The target is the Activator of Hsp90 ATPase homologue 1/2-like C-terminal domain-containing protein from Pseudomonadota.

Target sequence: MNRIFDAPRERVWQAWSEADRIARWWGPKGCTIALHRFEFRPGGFFHYAMEFAGMPSMWGRFNYREIVERERIVWLNSFSNERCGIARAPFSEVCPLEIENVVTFSNAGDKTSVALHATPFGASVEEQRFFDELRPSLEQGYGGTLDQLAAFLHSA

Starting minibinder sequence: MSEIEQAERLAERAIGSGLSPEDRALFKRLVRDTYREAEGRFDPGFWLFIWQFAYFEFRRIRAS

All structures and outcomes described here are computed predictions, plausible but unverified by measurement.

## Variant 1

Q: What does I15W+R41V+F49S do to the starting binder?

A: It is predicted to be strongly deleterious and is dropped. Originally, binder I15 touches target F91, R41 hydrogen-bonds to the backbone of target A53, and F49 sits against target P28, M50, F52 and M58. The variant cannot be placed reliably. Serine may suit that greasy patch poorly, but any of the replacements could be responsible.

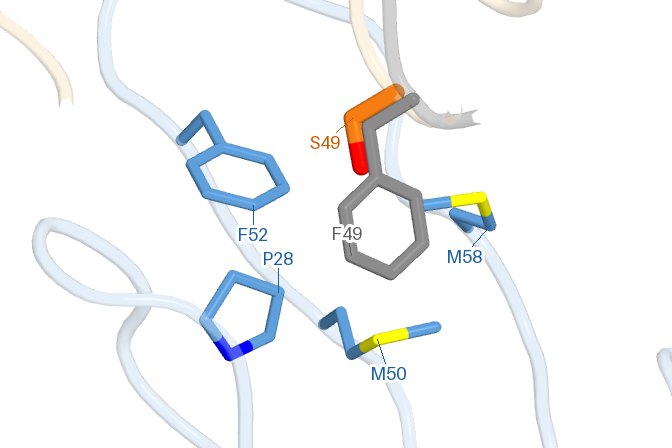
F49S beside target P28, M50, F52 and M58, with the old side chain gray, the new one orange and target residues blue. The close-ups each come from a single predicted structure, whose polar contacts are dashed; only those that persist from model to model count as bonds in the text.

## Variant 2

Q: How does G45R, in a binder loop, fare?

A: The predicted effect is neutral, so glycine stays. Arginine preserves the backbone hydrogen bond to target S137 and reaches target Q140, while binder I15 loses target F91. Gain and loss may cancel.

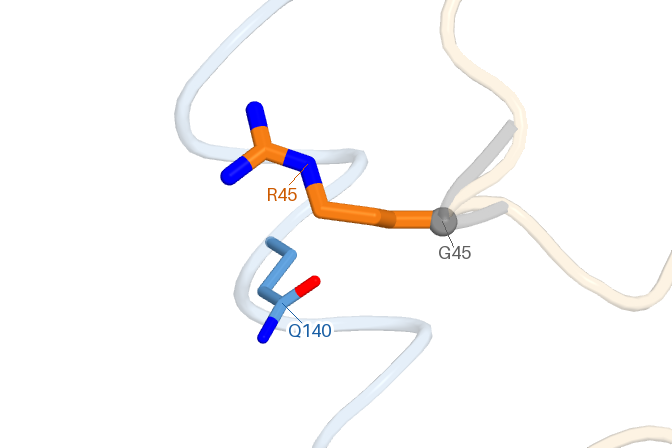
G45R next to target Q140.

## Variant 3

Q: What about R13K in the first helix?

A: This replacement is predicted to be beneficial and gives the best design so far. Arginine forms a salt bridge with target E133 but lies near the positive target R129. Lysine keeps the bridge, loses that close approach and rests against target F130 and E133, suggesting less repulsion and a closer fit. Binder E37 and F42 also gain target M55, though L48 loses target F91.

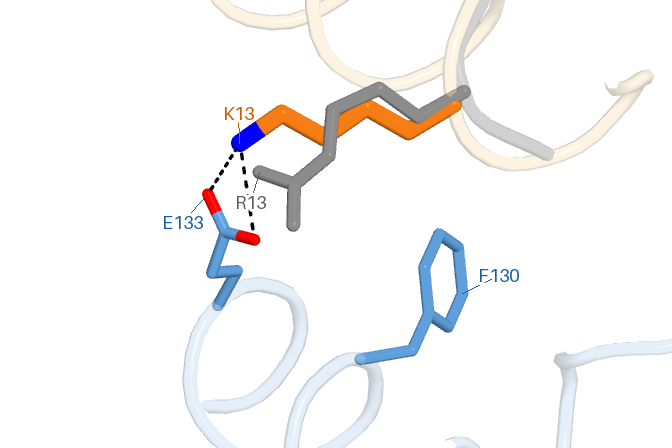
R13K with target F130 and E133.

## Variant 4

Q: What follows from E37W+Y55F?

A: The pair is predicted to be neutral and is not kept. Binder position 37 still touches target M55, and position 55 still meets target P90 and F91, so the tyrosine hydroxyl seems dispensable. Some other contacts lapse, including binder R41's hydrogen bond.

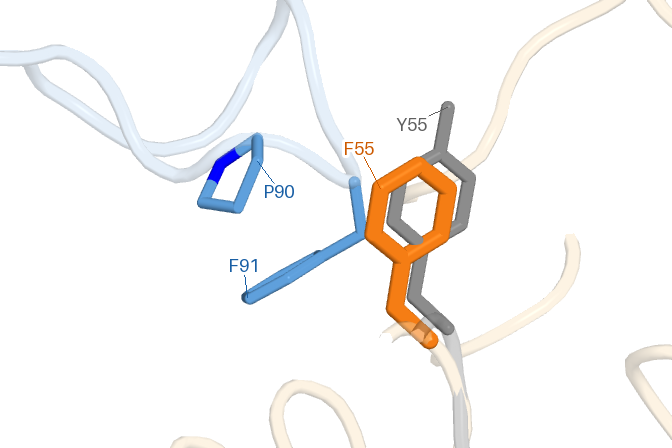
Y55F beside target P90 and F91.

## Variant 5

Q: How does E3Q+W47F compare with the best design so far?

A: It is predicted to be beneficial, and both replacements carry forward. Binder E3 only grazes target Q140, whereas glutamine, whose amide can both donate and accept, hydrogen-bonds to it. In the third helix, F47 retains tryptophan's contact and backbone hydrogen bond with target S137. The new bond may help, although it is not tested alone and binder L10 and I15 lose hydrophobic contacts.

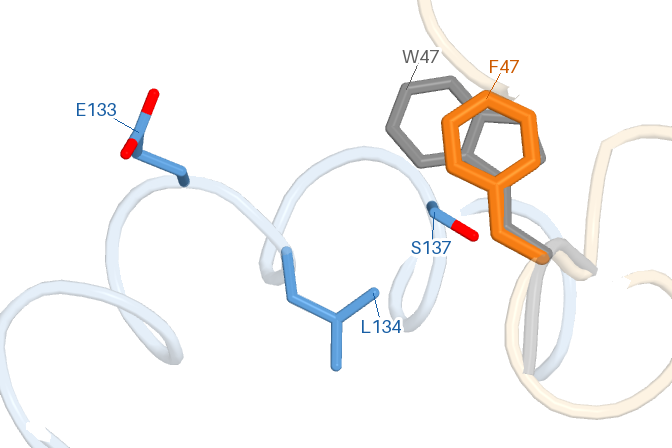
W47F with target E133, L134 and S137.

## Variant 6

Q: What happens with the loop replacement F42M?

A: The prediction is neutral, and F42 remains. Phenylalanine touches target F52 and M55, while methionine keeps only the former. A flexible hydrophobic side chain apparently serves about as well as the ring.

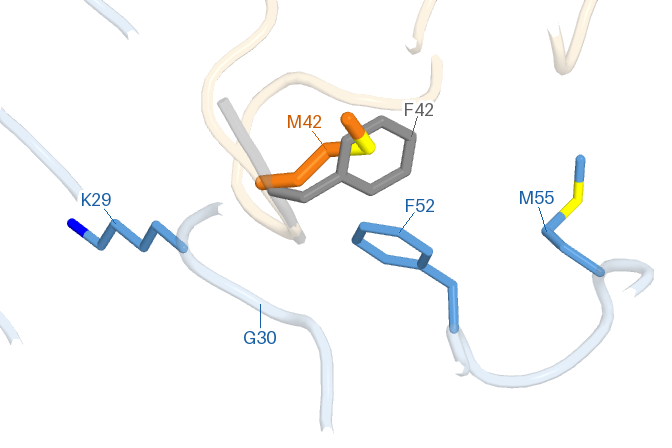
F42M near target K29, G30, F52 and M55.

## Variant 7

Q: What is the effect of A14G+I15V+F42V?

A: Together they are predicted to be strongly deleterious and are discarded. Binder A14 loses the methyl group that nestles against target F91 and F130, although glycine makes backbone hydrogen bonds to target S92 and E93. V15 stays marginal, and V42 loses target M55. Reduced hydrophobic contact and glycine's tendency to loosen helices may both contribute.

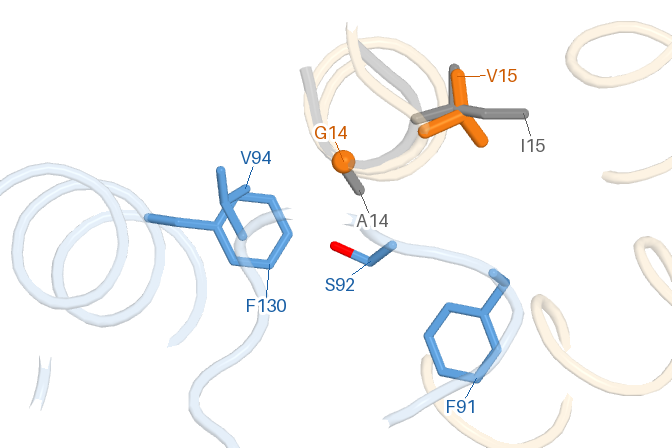
A14G+I15V with target F91, S92, V94 and F130.

## Variant 8

Q: Where does G45E+F56V lead?

A: The variant is predicted to be strongly deleterious and is set aside. Beforehand, the binder's G45 backbone bonds to target S137, and F56 lies against target P56 and M58. Afterward, no dependable bound arrangement emerges. Since position 45 tolerates arginine, size alone is an unlikely cause; the negative charge or the lost ring at 56 may matter.

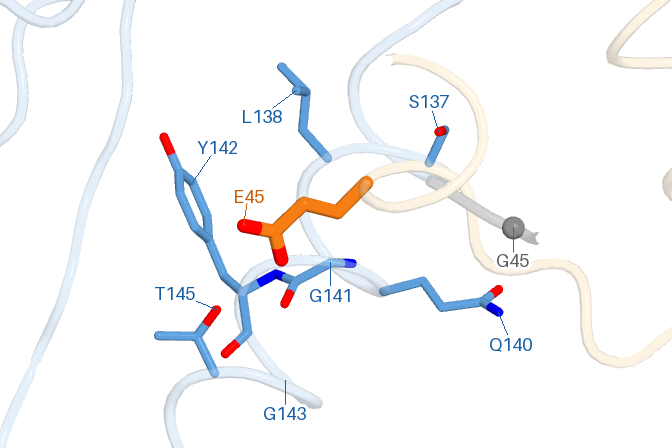
G45E, laid onto the earlier design's pose, near target S137, L138, Q140 and G141.

## Variant 9

Q: How does the third helix take F47Y+Q52L?

A: The predicted result is strongly deleterious, so neither replacement stays. Binder F47 meets target S137, and Q52 meets target M58, P90 and F91. With a hydroxyl added to one and the polar amide removed from the other, the binder's placement becomes uncertain, leaving no contacts to identify the cause.

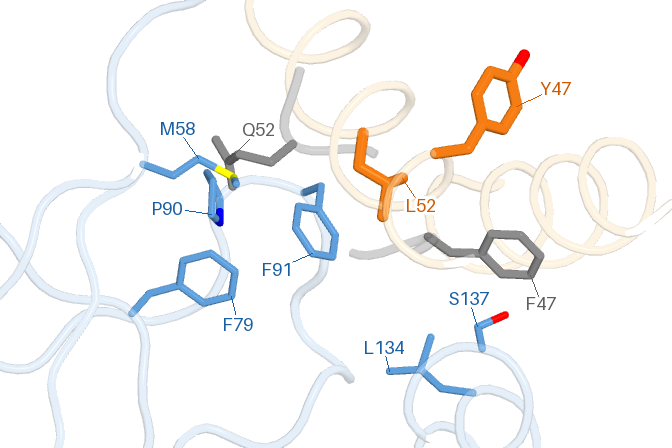
F47Y+Q52L among target M58, P90, F91, L134 and S137.

## Variant 10

Q: What does F49P do?

A: It is predicted to be strongly deleterious and is not adopted. Binder F49 covers target P28, M50 and M58, and the proline variant has no trustworthy docking position. In this particular sequence, the interface may depend on the ring's reach or be unable to accommodate proline's rigid backbone.

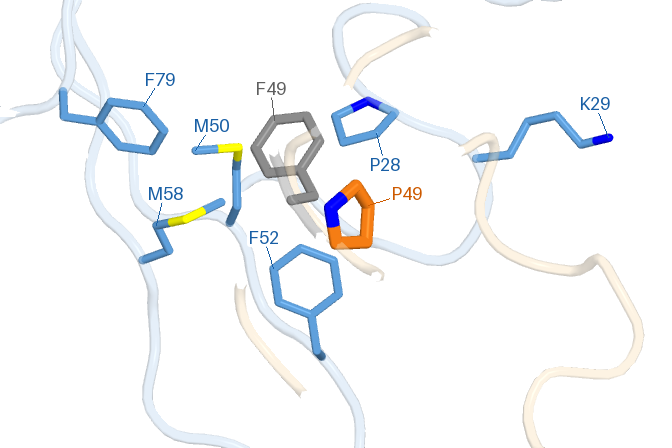
F49P with target P28, M50, F52 and M58.

## Variant 11

Q: What comes of S17D+F27Y+Q52N?

A: The combination is predicted to be beneficial and becomes the best design so far. Binder position 17 still has no steady target contact, and 27 still only brushes target F91. The shorter N52 keeps target M58 and F91 but releases P90. Binder L10 and I15 regain target F130 and F91 respectively, while A14 loses target F91 and F49 leaves target P28 and M50. The interface seems to resettle, with no single replacement clearly responsible.

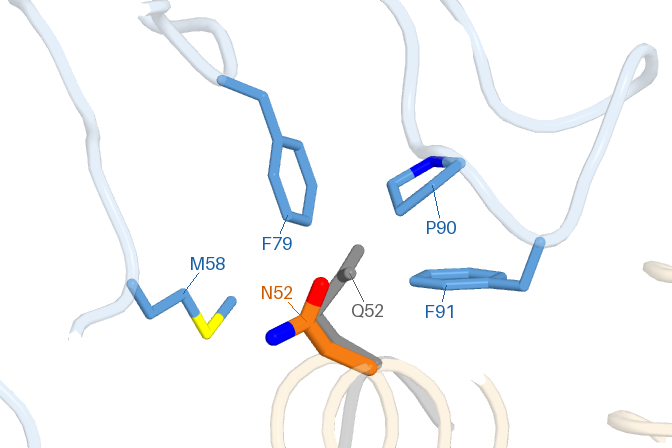
Q52N beside target M58, F79, P90 and F91.

## Variant 12

Q: How does Q3Y+R41S+W51Y turn out?

A: This set is predicted to be deleterious and is dropped. Y3 loses the hydrogen bond to target Q140, and S41 loses the one to the backbone of target A53. Binder W51 spans target F91, F130 and L134, whereas tyrosine reaches only F91. The polar and hydrophobic losses cannot be weighed separately.

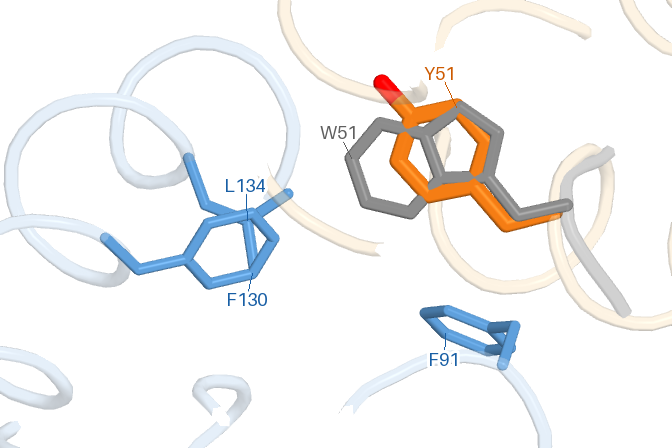
W51Y with target F91, F130 and L134.

## Variant 13

Q: What if the binder carries F47L?

A: Leucine is predicted to be deleterious, so F47 stays. Both residues touch target S137 and bond to it through their backbone, so the local contacts do not explain the result. Binder D43 loses target Q140 and L10 loses target F130, suggesting that the ring helps position other parts of the binder.

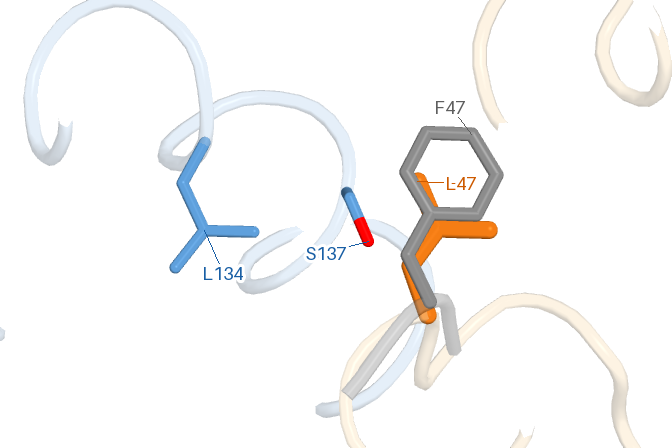
F47L next to target L134 and S137.

## Variant 14

Q: What is predicted for L10F+F46P?

A: The pair is predicted to be strongly deleterious and is discarded. Binder L10 fits against target F130 and E133, which the bulkier phenylalanine only skims. Loop position 46 trades target P28 for G141. Binder R9's salt bridge to target E133 and D43's bond to target Q140 also disappear, so both helix and loop may be displaced.

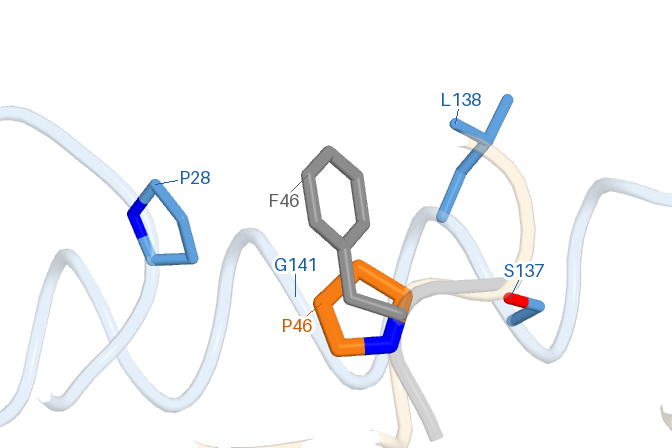
F46P near target P28, S137, L138 and G141.

## Variant 15

Q: How does the first helix respond to K13L+I15M?

A: The predicted effect is deleterious, and neither is kept. Leucine still touches target F130 but cannot form lysine's salt bridge with target E133. Methionine loses isoleucine's steady contact with target F91. Either loss could account for the decline.

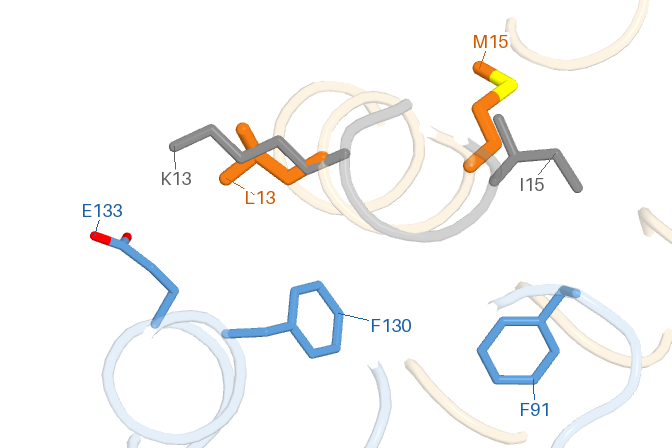
K13L+I15M with target F91, F130 and E133.

## Variant 16

Q: What about E37W+R41F+Y55M?

A: It is predicted to be strongly deleterious, leaving the best design so far unchanged. There, binder E37 touches target M55, R41 bonds to target A53, and Y55 lies on target P90 and F91. The variant yields no reliable complex. Because E37W is tolerated in variant 4, suspicion falls more on losing the hydrogen-bond donor at 41 or the ring at 55.

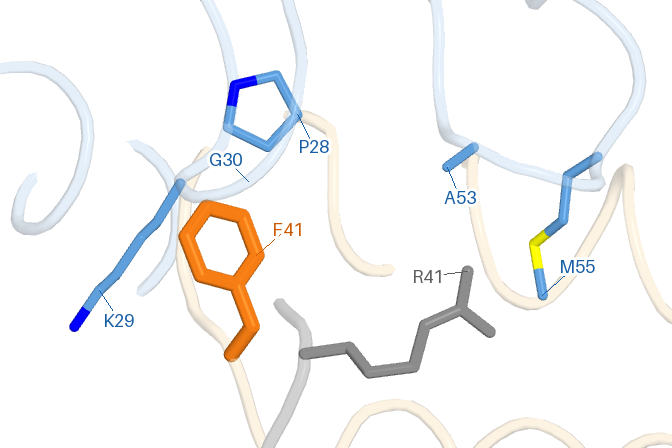
R41F, laid onto the earlier design's pose, near target P28, K29, G30, A53 and M55.

## Variant 17

Q: How does F47T fare?

A: Threonine is predicted to be strongly deleterious and is rejected. It makes only glancing contact with target L134 and S137 and loses the backbone hydrogen bond to S137. As with leucine, binder L10 loses target F130 and D43 loses target Q140. A small, beta-branched residue may support the start of this helix poorly.

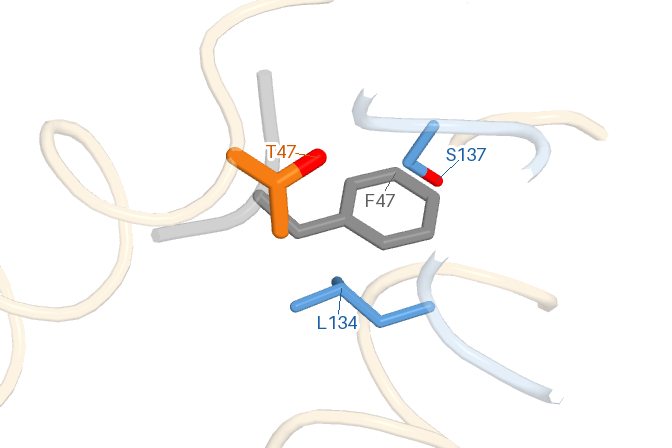
F47T beside target L134 and S137.

## Variant 18

Q: What results from G18L+F49P+W51M?

A: The set is predicted to be beneficial and is carried forward. Binder G18 has no steady partner, but leucine reaches target F91 and E93. P49 keeps phenylalanine's contacts with target F52 and M58, while M51 holds target F91 and gives up F130 and L134. Binder L10, A14 and F53 gain target L134, F91 and M58 respectively.

F49P alone is strongly deleterious in variant 10, so context matters. Position 49 has since left target P28 and M50, perhaps making its ring expendable, or the accompanying replacements may compensate.

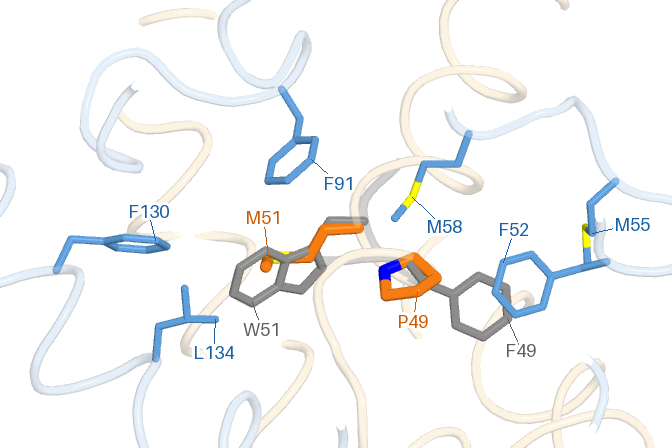
F49P+W51M among target F52, M58, F91, F130 and L134.

## Variant 19

Q: What does I15R do to the best design so far?

A: Arginine is predicted to be deleterious, so I15 remains. It exchanges hydrophobic contact with target F91 for a hydrogen bond to that residue's backbone. Binder L18 also loses target F91 and E93, and F53 loses target M58. The new bond apparently does not repay the lost packing.

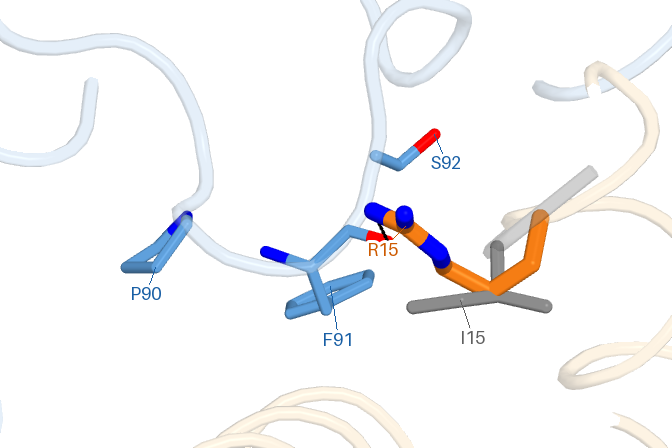
I15R with target P90, F91 and S92.

## The final design

The best design overall is variant 18, which differs from the start by E3Q+R13K+S17D+G18L+F27Y+W47F+F49P+W51M+Q52N. Together these replacements are predicted to be strongly beneficial, and the interface is modelled with confidence.

Final sequence: MSQIEQAERLAEKAIGDLLSPEDRALYKRLVRDTYREAEGRFDPGFFLPIMNFAYFEFRRIRAS

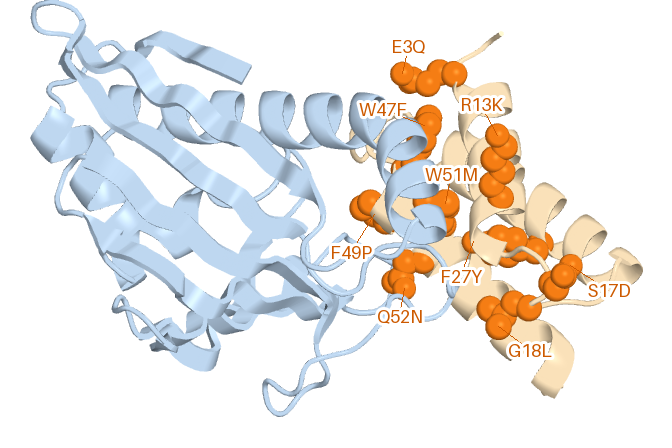
The final complex, with the target pale blue, the binder pale orange and side chains that differ from the start as orange spheres.

## What this target wants from a binder

The predictions favor broad, mostly hydrophobic coverage of target F91, supplied by binder A14, I15, L18, L48, M51 and Y55, with L10 covering target F130 and L134. Phenylalanine also appears acceptable at binder position 55. Another patch, target F52, M55, P56 and M58, takes nonpolar side chains at binder positions 42, 49, 53 and 56. The short amide of binder N52 lies between the patches.

Among polar contacts, the predictions favor lysine at binder position 13 for target E133, Q3 and D43 for target Q140, and R41 for the backbone of target A53. The binder backbone at 45 and 47 bonds to target S137, and position 47 does better with phenylalanine than with leucine or, especially, threonine.

They disfavor arginine at binder position 15. Less certainly, because the evidence comes from combined replacements, they argue against removing the A14 methyl group, the K13 salt bridge or the R41 hydrogen bond. Proline at 49 is favored only alongside other changes, so it needs judging in the sequence that will carry it.